Sequence edits in a nanobody designed against ribosomal protein uS15

The target is bacterial uS15, a protein of the small ribosomal subunit. The site addressed by the nanobody (VHH) is a mostly helical surface with adjoining loop segments. Every structure and outcome described here is computed, and none rests on a binding measurement.

Target sequence: MLTKEQKDEISKEFGKNEGDTGSTEVQIALLSARITYLTEHLQQQPKDFSSRRGLLKLVGQRRNFLNYLKSRNLSSYDTIIQRLAIRRQVSG

Starting nanobody: QVQLQESGGGLVQPGGSLRLSCAASGSSISKNIMGWYRQPPGKQREWVATINNDGFTNYADSVKGRFAISRDNAKNTVYLQMNDLKPEDTAVYYCNALRYTSYSWGQGTQVTVSS

Co-folded model of the target and the binder:
């Protein structure tokens, strides 16, 4: 789904410092892209139960990263959820 | 890929208002998360406001209550209404469109708030 160039663009945009290419913020952004893609796919193909199961896994993974980030860096957590339009306490 | 062009920047007195526009072309922005960012002189680009595809908005603490982001999907355009402008709001303002991992940026429009 994501190319190397797309992953690199997100890493540059959401990485916090020089050398920060695999940070929690980057992972949240990548998961958010995949969640959006599968959500839109399921609007067109609602009986694709395999993709629905995959979406639930991605939502759970993003929630775990968000919880971790919140515990490690509340300021960064607040910023990322607002930049990515993630609703607080709702893992879409 | 969507192309973005900002406009509406300029010189304004403290306490004044400006309305920035971001015209999109190449594709519809109806499914994009749209945002405004700014780069103050000598500083890194910082986030200002975001509006998602269903109209939910978020703002940086420094602009809450003063700035309002809105979108007009029929005109393929996003706006930033800036009120009660302060010298620290001086920056080049950039429009941004996000869909999946595709990030598109405009060329920027200069806003200068001088005392």
């Amino acid at each position: 789904m994501l190319t190397k160039e797309q992953k690199d663009e997100i890493s540059k945009e959401f990485g916090k410092n020089e050398g920060d290419t695999g940070s929690t913020e980057v992972q949240i952004a990548l998961l958010s892209a995949r969640i959006t893609y599968l959500t839109e796919h399921l609007q067109q193909q609602p009986k694709d139960f395999s993709s629905r199961r995959g979406l639930l896994k991605l939502v759970g993974q993003r929630r775990n990263f968000l919880n971790y980030l919140k515990s490690r860096n509340l300021s960064s957590y607040d910023t990322i959820i607002q930049r990515l339009a993630i609703r607080r306490q709702v893992s879409g | 890929q969507v192309q973005l062009q900002e406009s509406g920047g300029g010189l304004v007195q403290p306490g004044g208002s400006l309305r920035l526009s971001c015209a999109a072309s190449g594709s519809s922005i109806s499914k994009n998360i749209m945002g405004w960012y700014r780069q103050p002189p000598g500083k890194q680009r910082e986030w200002v406001a975001t509006i998602n595809n269903d109209g939910f908005t978020n703002y940086a603490d420094s602009v809450k209550g003063r700035f309002a982001i809105s979108r007009d999907n029929a005109k393929n355009t996003v706006y930033l209404q800036m009120n009660d402008l302060k010298p620290e709001d001086t920056a080049v303002y950039y429009c941004n469109a996000l869909r999946y991992t595709s990030y598109s940026w405009g060329q920027g429009t200069q806003v200068t708030v001088s005392s």

Residues are numbered sequentially along each chain, not by an antibody scheme. In the starting model, binder Tyr37, Trp47, Thr50 and Asn58, from the framework and CDR2, gather around target Gln82 and Arg83. In CDR3, Arg99 and Tyr100 face the target helix bearing Glu40, while Thr101 and Tyr103 meet the target's N-terminal region. Each step is compared with the template, the best design up to that point.

1. The CDR2 edit p.Asp54Gly is predicted to be neutral. Neither aspartate nor glycine holds a persistent contact with the target in this pose, which probably explains why removing the charge matters little. The starting design remains the template.

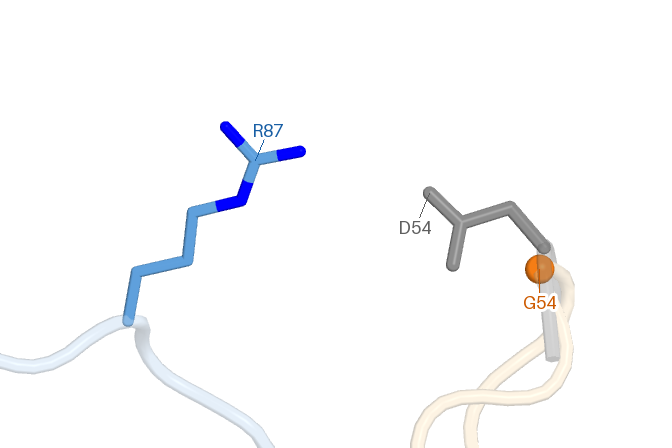
Close-up of p.Asp54Gly with target Arg87, showing the old side chain in gray, the new residue in orange and the target in blue. Dashes in these pictures mark polar contacts in a single prediction; the text follows the consensus of the predictions, so the two can differ.

2. The combination p.Thr50Tyr/p.Thr101Trp/p.Tyr103Glu is predicted to be deleterious and is discarded. In the template, binder Thr50 hydrogen-bonds to the backbone of target Gln82, binder Thr101 to target Gln6, and binder Tyr103 lies against target Glu9, Glu13 and Phe14. The variant cannot be placed reliably. Bulky replacements for both threonines and a new acid near two glutamates are plausible liabilities, but their effects are not separated.

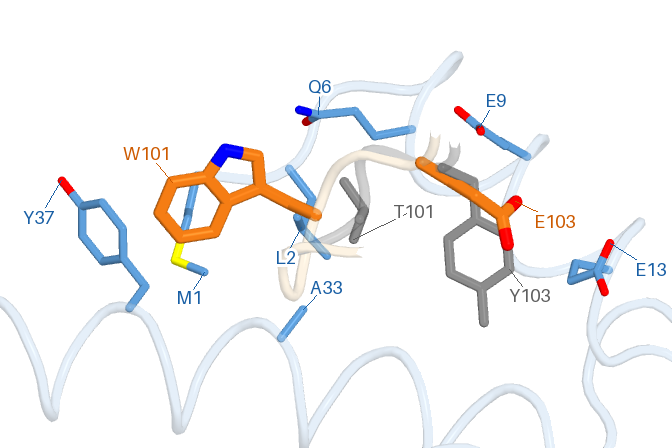
Edits p.Thr101Trp/p.Tyr103Glu, laid onto the earlier pose, with target Leu2, Gln6, Glu9 and Glu13.

3. In CDR3, p.Arg99Trp is predicted to boost binding and enters the template. A salt bridge to target Glu40 gives way to packing of the indole against target Tyr37, and the pose shifts. Binder Lys31 now reaches target Glu40 and binder Thr50 hydrogen-bonds to the backbone of target Arg83, while binder Tyr37 loses its hold on that arginine. The gain may owe as much to this repositioning as to the aromatic contact.

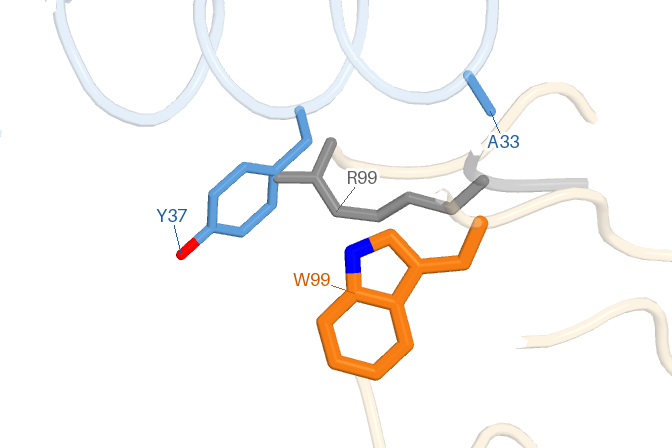
Edit p.Arg99Trp with target Ala33 and Tyr37, the old binder laid onto the new pose.

4. The edit p.Tyr100Phe is disfavored by the calculation and is not kept. Binder Tyr100 rests on target Ala33, Arg34 and Tyr37, whereas the variant has no dependable pose. Only a hydroxyl is removed, suggesting that a polar ring tip suits this partly polar patch, although no specific hydrogen bond accounts for the loss.

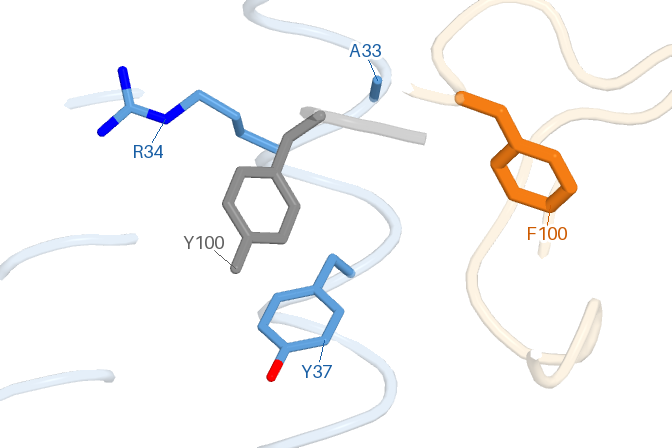
Edit p.Tyr100Phe, laid onto the earlier pose, with target Ala33, Arg34 and Tyr37.

5. For p.Lys31Gly in CDR1, the predicted effect is strongly positive, and the edit is carried forward. The lysine lies against target Tyr37 and Glu40; glycine instead forms a backbone hydrogen bond to target Thr36. Removing the long, flexible side chain probably lets the loop's main chain settle against the helix.

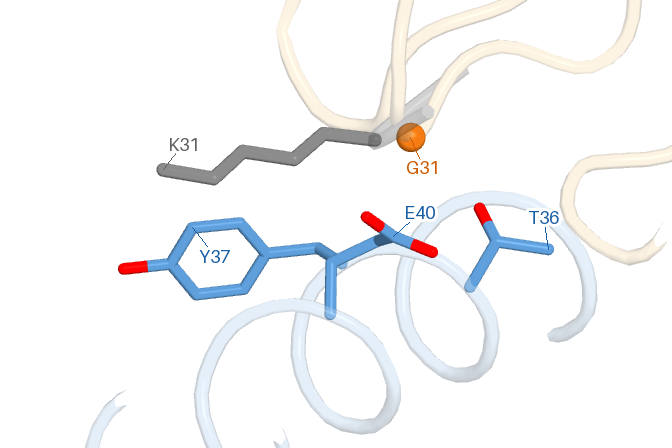
Edit p.Lys31Gly with target Thr36, Tyr37 and Glu40.

6. The set p.Asn53Tyr/p.Thr101Val/p.Tyr103Trp is predicted to diminish binding sharply and is rejected. Beforehand, binder Asn53 contacts target Thr36, binder Thr101 grazes the target's N-terminus, and binder Tyr103 covers target Gln6, Glu9 and Ile10. The variant's placement is uncertain. The added aromatic bulk may fit poorly, but no single edit can be blamed.

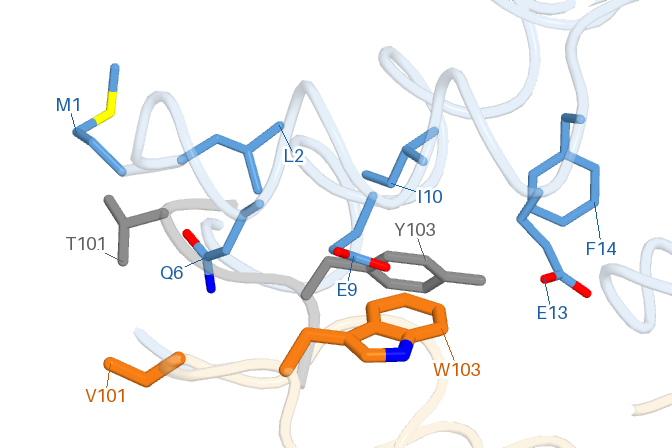
Edits p.Thr101Val/p.Tyr103Trp with target Leu2, Gln6, Glu9 and Ile10.

7. For p.Tyr59Lys/p.Tyr100Asn/p.Ser102Ala, the predicted effect is negative, and the template stands. Binder position 59 loses its backbone hydrogen bond to target Gln82, and position 102 stays marginal. Binder Asn100 keeps contact with target Tyr37 but no longer reaches Ala33 or Arg34. A new contact between binder Leu98 and target Ile10 apparently fails to offset these losses.

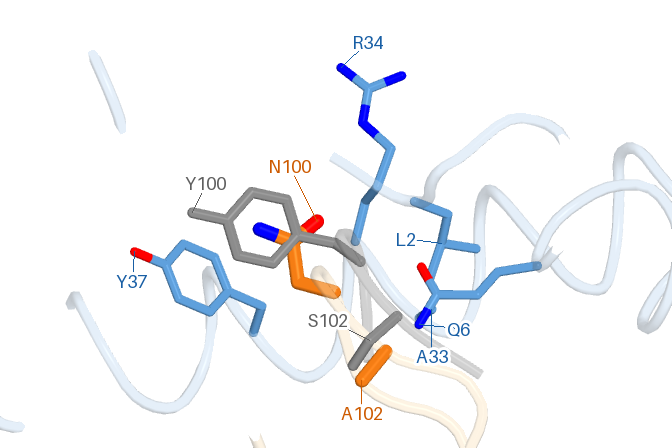
Edits p.Tyr100Asn/p.Ser102Ala with target Leu2, Gln6, Ala33, Arg34 and Tyr37.

8. The CDR3 edit p.Leu98Phe is predicted to be beneficial and is adopted. Leucine touches only target Ala29 and Ala33; phenylalanine retains both and adds Ile10, Phe14 and Leu84. The larger ring appears to fill a hydrophobic pocket more completely, burying nonpolar surface from three separate stretches of the target. Binder Thr101 also settles against target Met1.

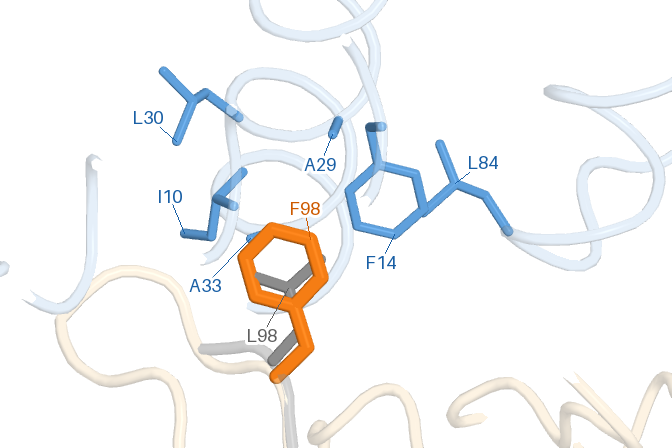
Edit p.Leu98Phe with target Ile10, Phe14, Ala29, Ala33 and Leu84.

9. The combination p.Gly31Pro/p.Asn58Ala/p.Trp99Gly is favored by the calculation and becomes the template. Binder Pro31 preserves the backbone bond to target Thr36 and adds contact with Glu40, perhaps also stiffening CDR1. Binder Ala58 stays against target Gln82 without the former hydrogen bond, and binder Gly99 gives up the contact with target Tyr37. New hydrogen bonds join binder Tyr37 to target Arg83 and the backbone of binder Tyr103 to target Gln6, while that from binder Ser30 to target Glu40 disappears. Credit cannot be divided, but the tryptophan is dispensable in this combination.

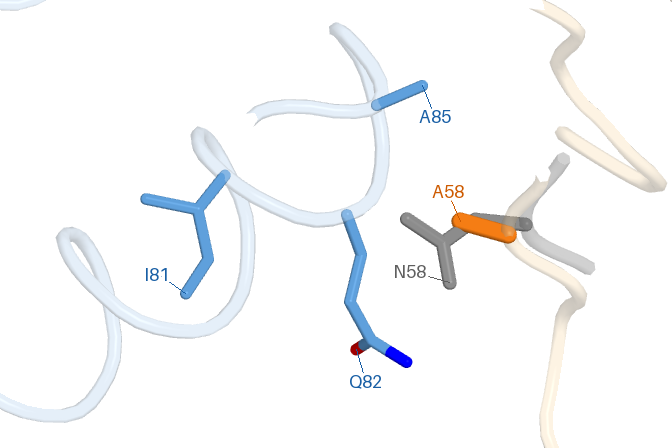
Edit p.Asn58Ala with target Ile81, Gln82 and Ala85.

10. In CDR1, p.Ser30Asn is predicted to be strongly deleterious and is dropped. The serine only brushes target Glu40, and asparagine makes no lasting contact. However, neighboring binder Pro31 loses both target Thr36 and Glu40, and binder Ile33 leaves target Ser32. The damage therefore seems indirect, arising from a change in how the loop sits.

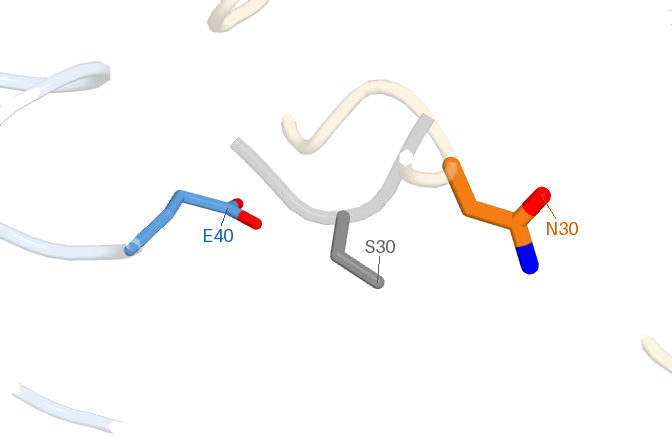
Edit p.Ser30Asn with target Glu40.

11. The CDR2 edit p.Phe56Tyr is predicted to be neutral, leaving the template unchanged. Either ring lies along target loop residues Ala85, Ile86 and Arg87. The shared aromatic face presumably supplies the contact, with the hydroxyl adding little.

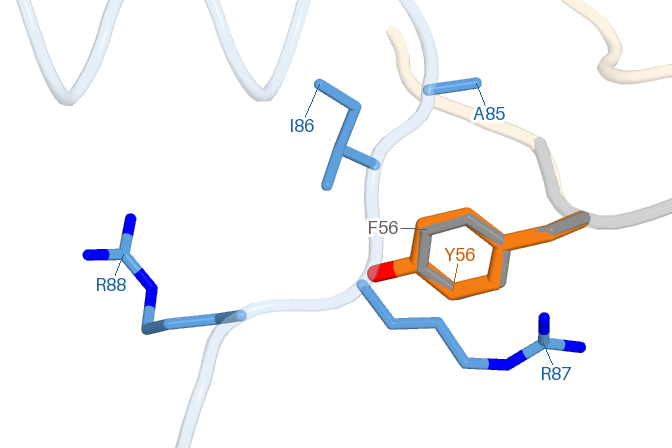
Edit p.Phe56Tyr with target Ala85, Ile86, Arg87 and Arg88.

12. The edit p.Phe98Trp is heavily disfavored by the calculation and is not retained. Tryptophan contacts target Ser32, Ala33 and Leu84 but loses Ile10, Phe14 and Ala29. Binder Pro31 also disengages from target Thr36 and Glu40. The indole is probably too large to seat in the pocket as phenylalanine does, disturbing the adjacent interface.

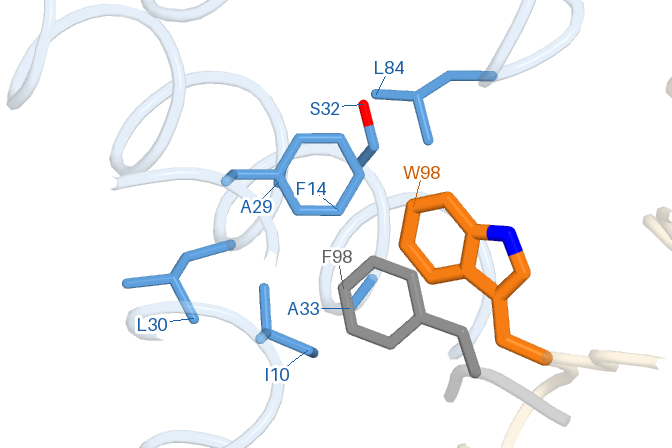
Edit p.Phe98Trp with target Ile10, Phe14, Ala29, Ser32, Ala33 and Leu84.

13. For p.Ala58Pro in CDR2, the predicted effect is neutral, and alanine stays. Proline adds target Ala85 to the existing Gln82 contact, and binder Ser30 regains its hydrogen bond to target Glu40. Against this, binder Pro31 loses its bond to target Thr36 and binder Thr50 leaves target Leu84. The changes appear to cancel.

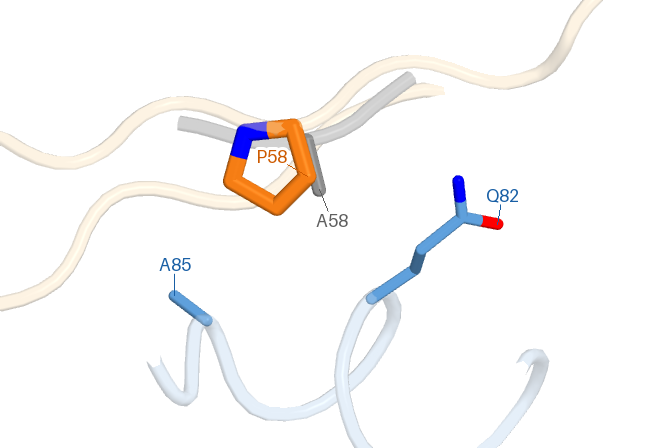
Edit p.Ala58Pro with target Gln82 and Ala85.

14. The edit p.Tyr59Phe is neither favored nor disfavored by the calculation and is not adopted. Both residues make only glancing contact with target Gln82, so the hydroxyl seems to contribute little at this edge of the interface.

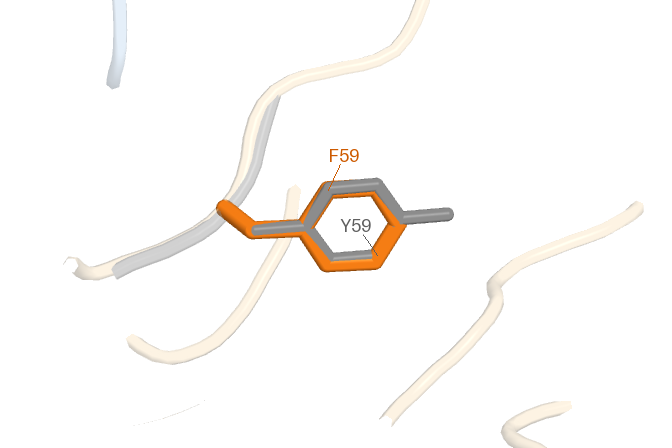
Edit p.Tyr59Phe, with no target residue close enough to be drawn.

15. In CDR3, p.Gly99Ser is predicted to diminish binding greatly, and glycine is kept. Both residues merely skim target Leu2 and Ala33, so the contacts do not explain the result. The present loop may need a backbone conformation that glycine adopts more easily, although earlier templates accommodate much larger residues here.

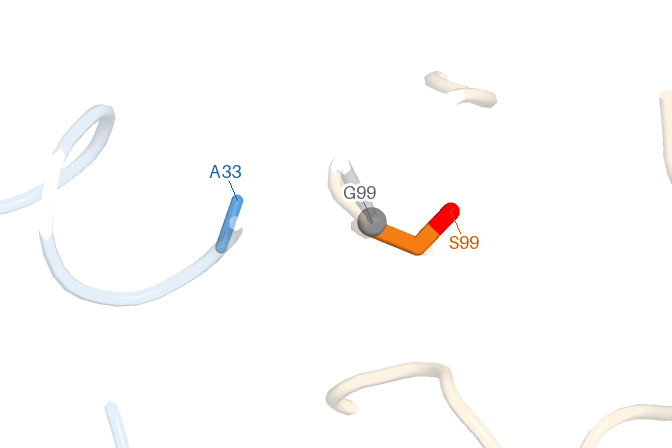
Edit p.Gly99Ser with target Ala33.

16. For p.Asn53Thr/p.Asp54Met/p.Tyr100Lys, the predicted effect is strongly negative, and the template is unchanged. Binder position 53 still meets target Thr36. Binder Asp54, unlike in step 1, now has a salt bridge to target Arg87, which methionine cannot replace, and nearby binder Phe56 loses target Ala85 and Ile86. Binder Lys100 keeps target Tyr37 but loses Arg34, possibly through charge repulsion. Any of these changes could contribute.

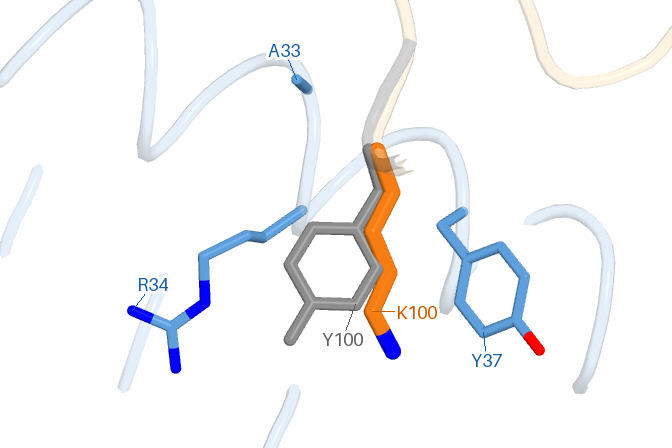
Edit p.Tyr100Lys with target Ala33, Arg34 and Tyr37.

17. The set p.Ile33Ser/p.Asp54Phe/p.Phe98Tyr is predicted to be highly deleterious and is discarded. Binder Ser33 largely forfeits the isoleucine's packing against target Ser32 and Thr36. Binder Phe54 trades the salt bridge for contacts with target Thr39 and Gln43. Binder Tyr98 hydrogen-bonds to the backbone of target Ala29 but loses Phe14. Burying a hydroxyl in a nonpolar pocket may be costly, although this variant does not isolate that effect.

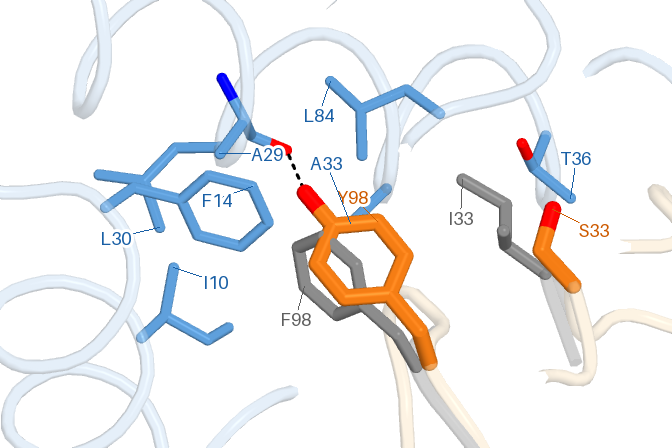
Edits p.Ile33Ser/p.Phe98Tyr with target Ile10, Phe14, Ala29, Thr36 and Leu84.

The best design overall is the template from step 9, which differs from the start by p.Lys31Pro/p.Asn58Ala/p.Leu98Phe/p.Arg99Gly. The calculation strongly favors it over the starting nanobody and models its interface with confidence.

Final nanobody: QVQLQESGGGLVQPGGSLRLSCAASGSSISPNIMGWYRQPPGKQREWVATINNDGFTAYADSVKGRFAISRDNAKNTVYLQMNDLKPEDTAVYYCNAFGYTSYSWGQGTQVTVSS

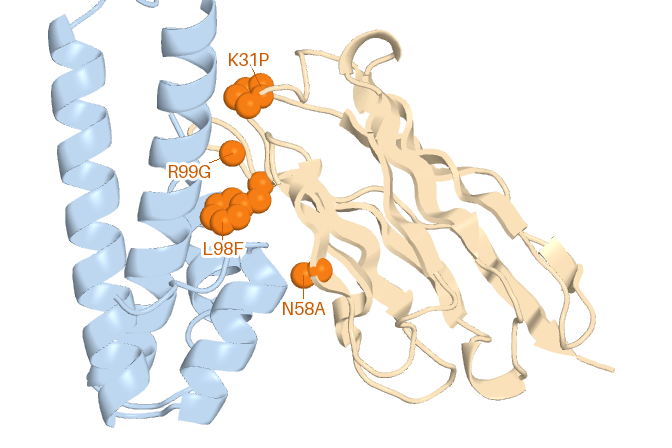
The final complex, with the target in pale blue, the binder in pale orange and side chains that differ from the start as orange spheres.

The predictions favor a binder that places phenylalanine at position 98 in the hydrophobic pocket of target Ile10, Phe14, Ala29, Ala33 and Leu84; leucine appears too small and tryptophan too large. Beside it they favor binder Gly99, and Tyr100 against target Arg34 and Tyr37. In CDR1 they favor Ser30 and a compact residue at 31, glycine or proline, whose backbone can reach target Thr36.

Around this core, the favored model sets a phenylalanine at binder position 56, for which tyrosine serves about equally, along target Ala85 to Arg87. It also pairs binder Asp54 with target Arg87, packs binder Ile33 against target Ser32 and Thr36, and lays binder Tyr103 on the target's first helix. The small polar binder residues Thr50 and Asn52 hydrogen-bond to the target backbone from Arg83 to Ala85. The individual weight of these supporting contacts remains uncertain, while binder positions 58 and 59 tolerate some variation. The predictions argue against overfilling the pocket, replacing Tyr100, and assuming that lightly contacting loop positions such as 30 and 99 are free to change.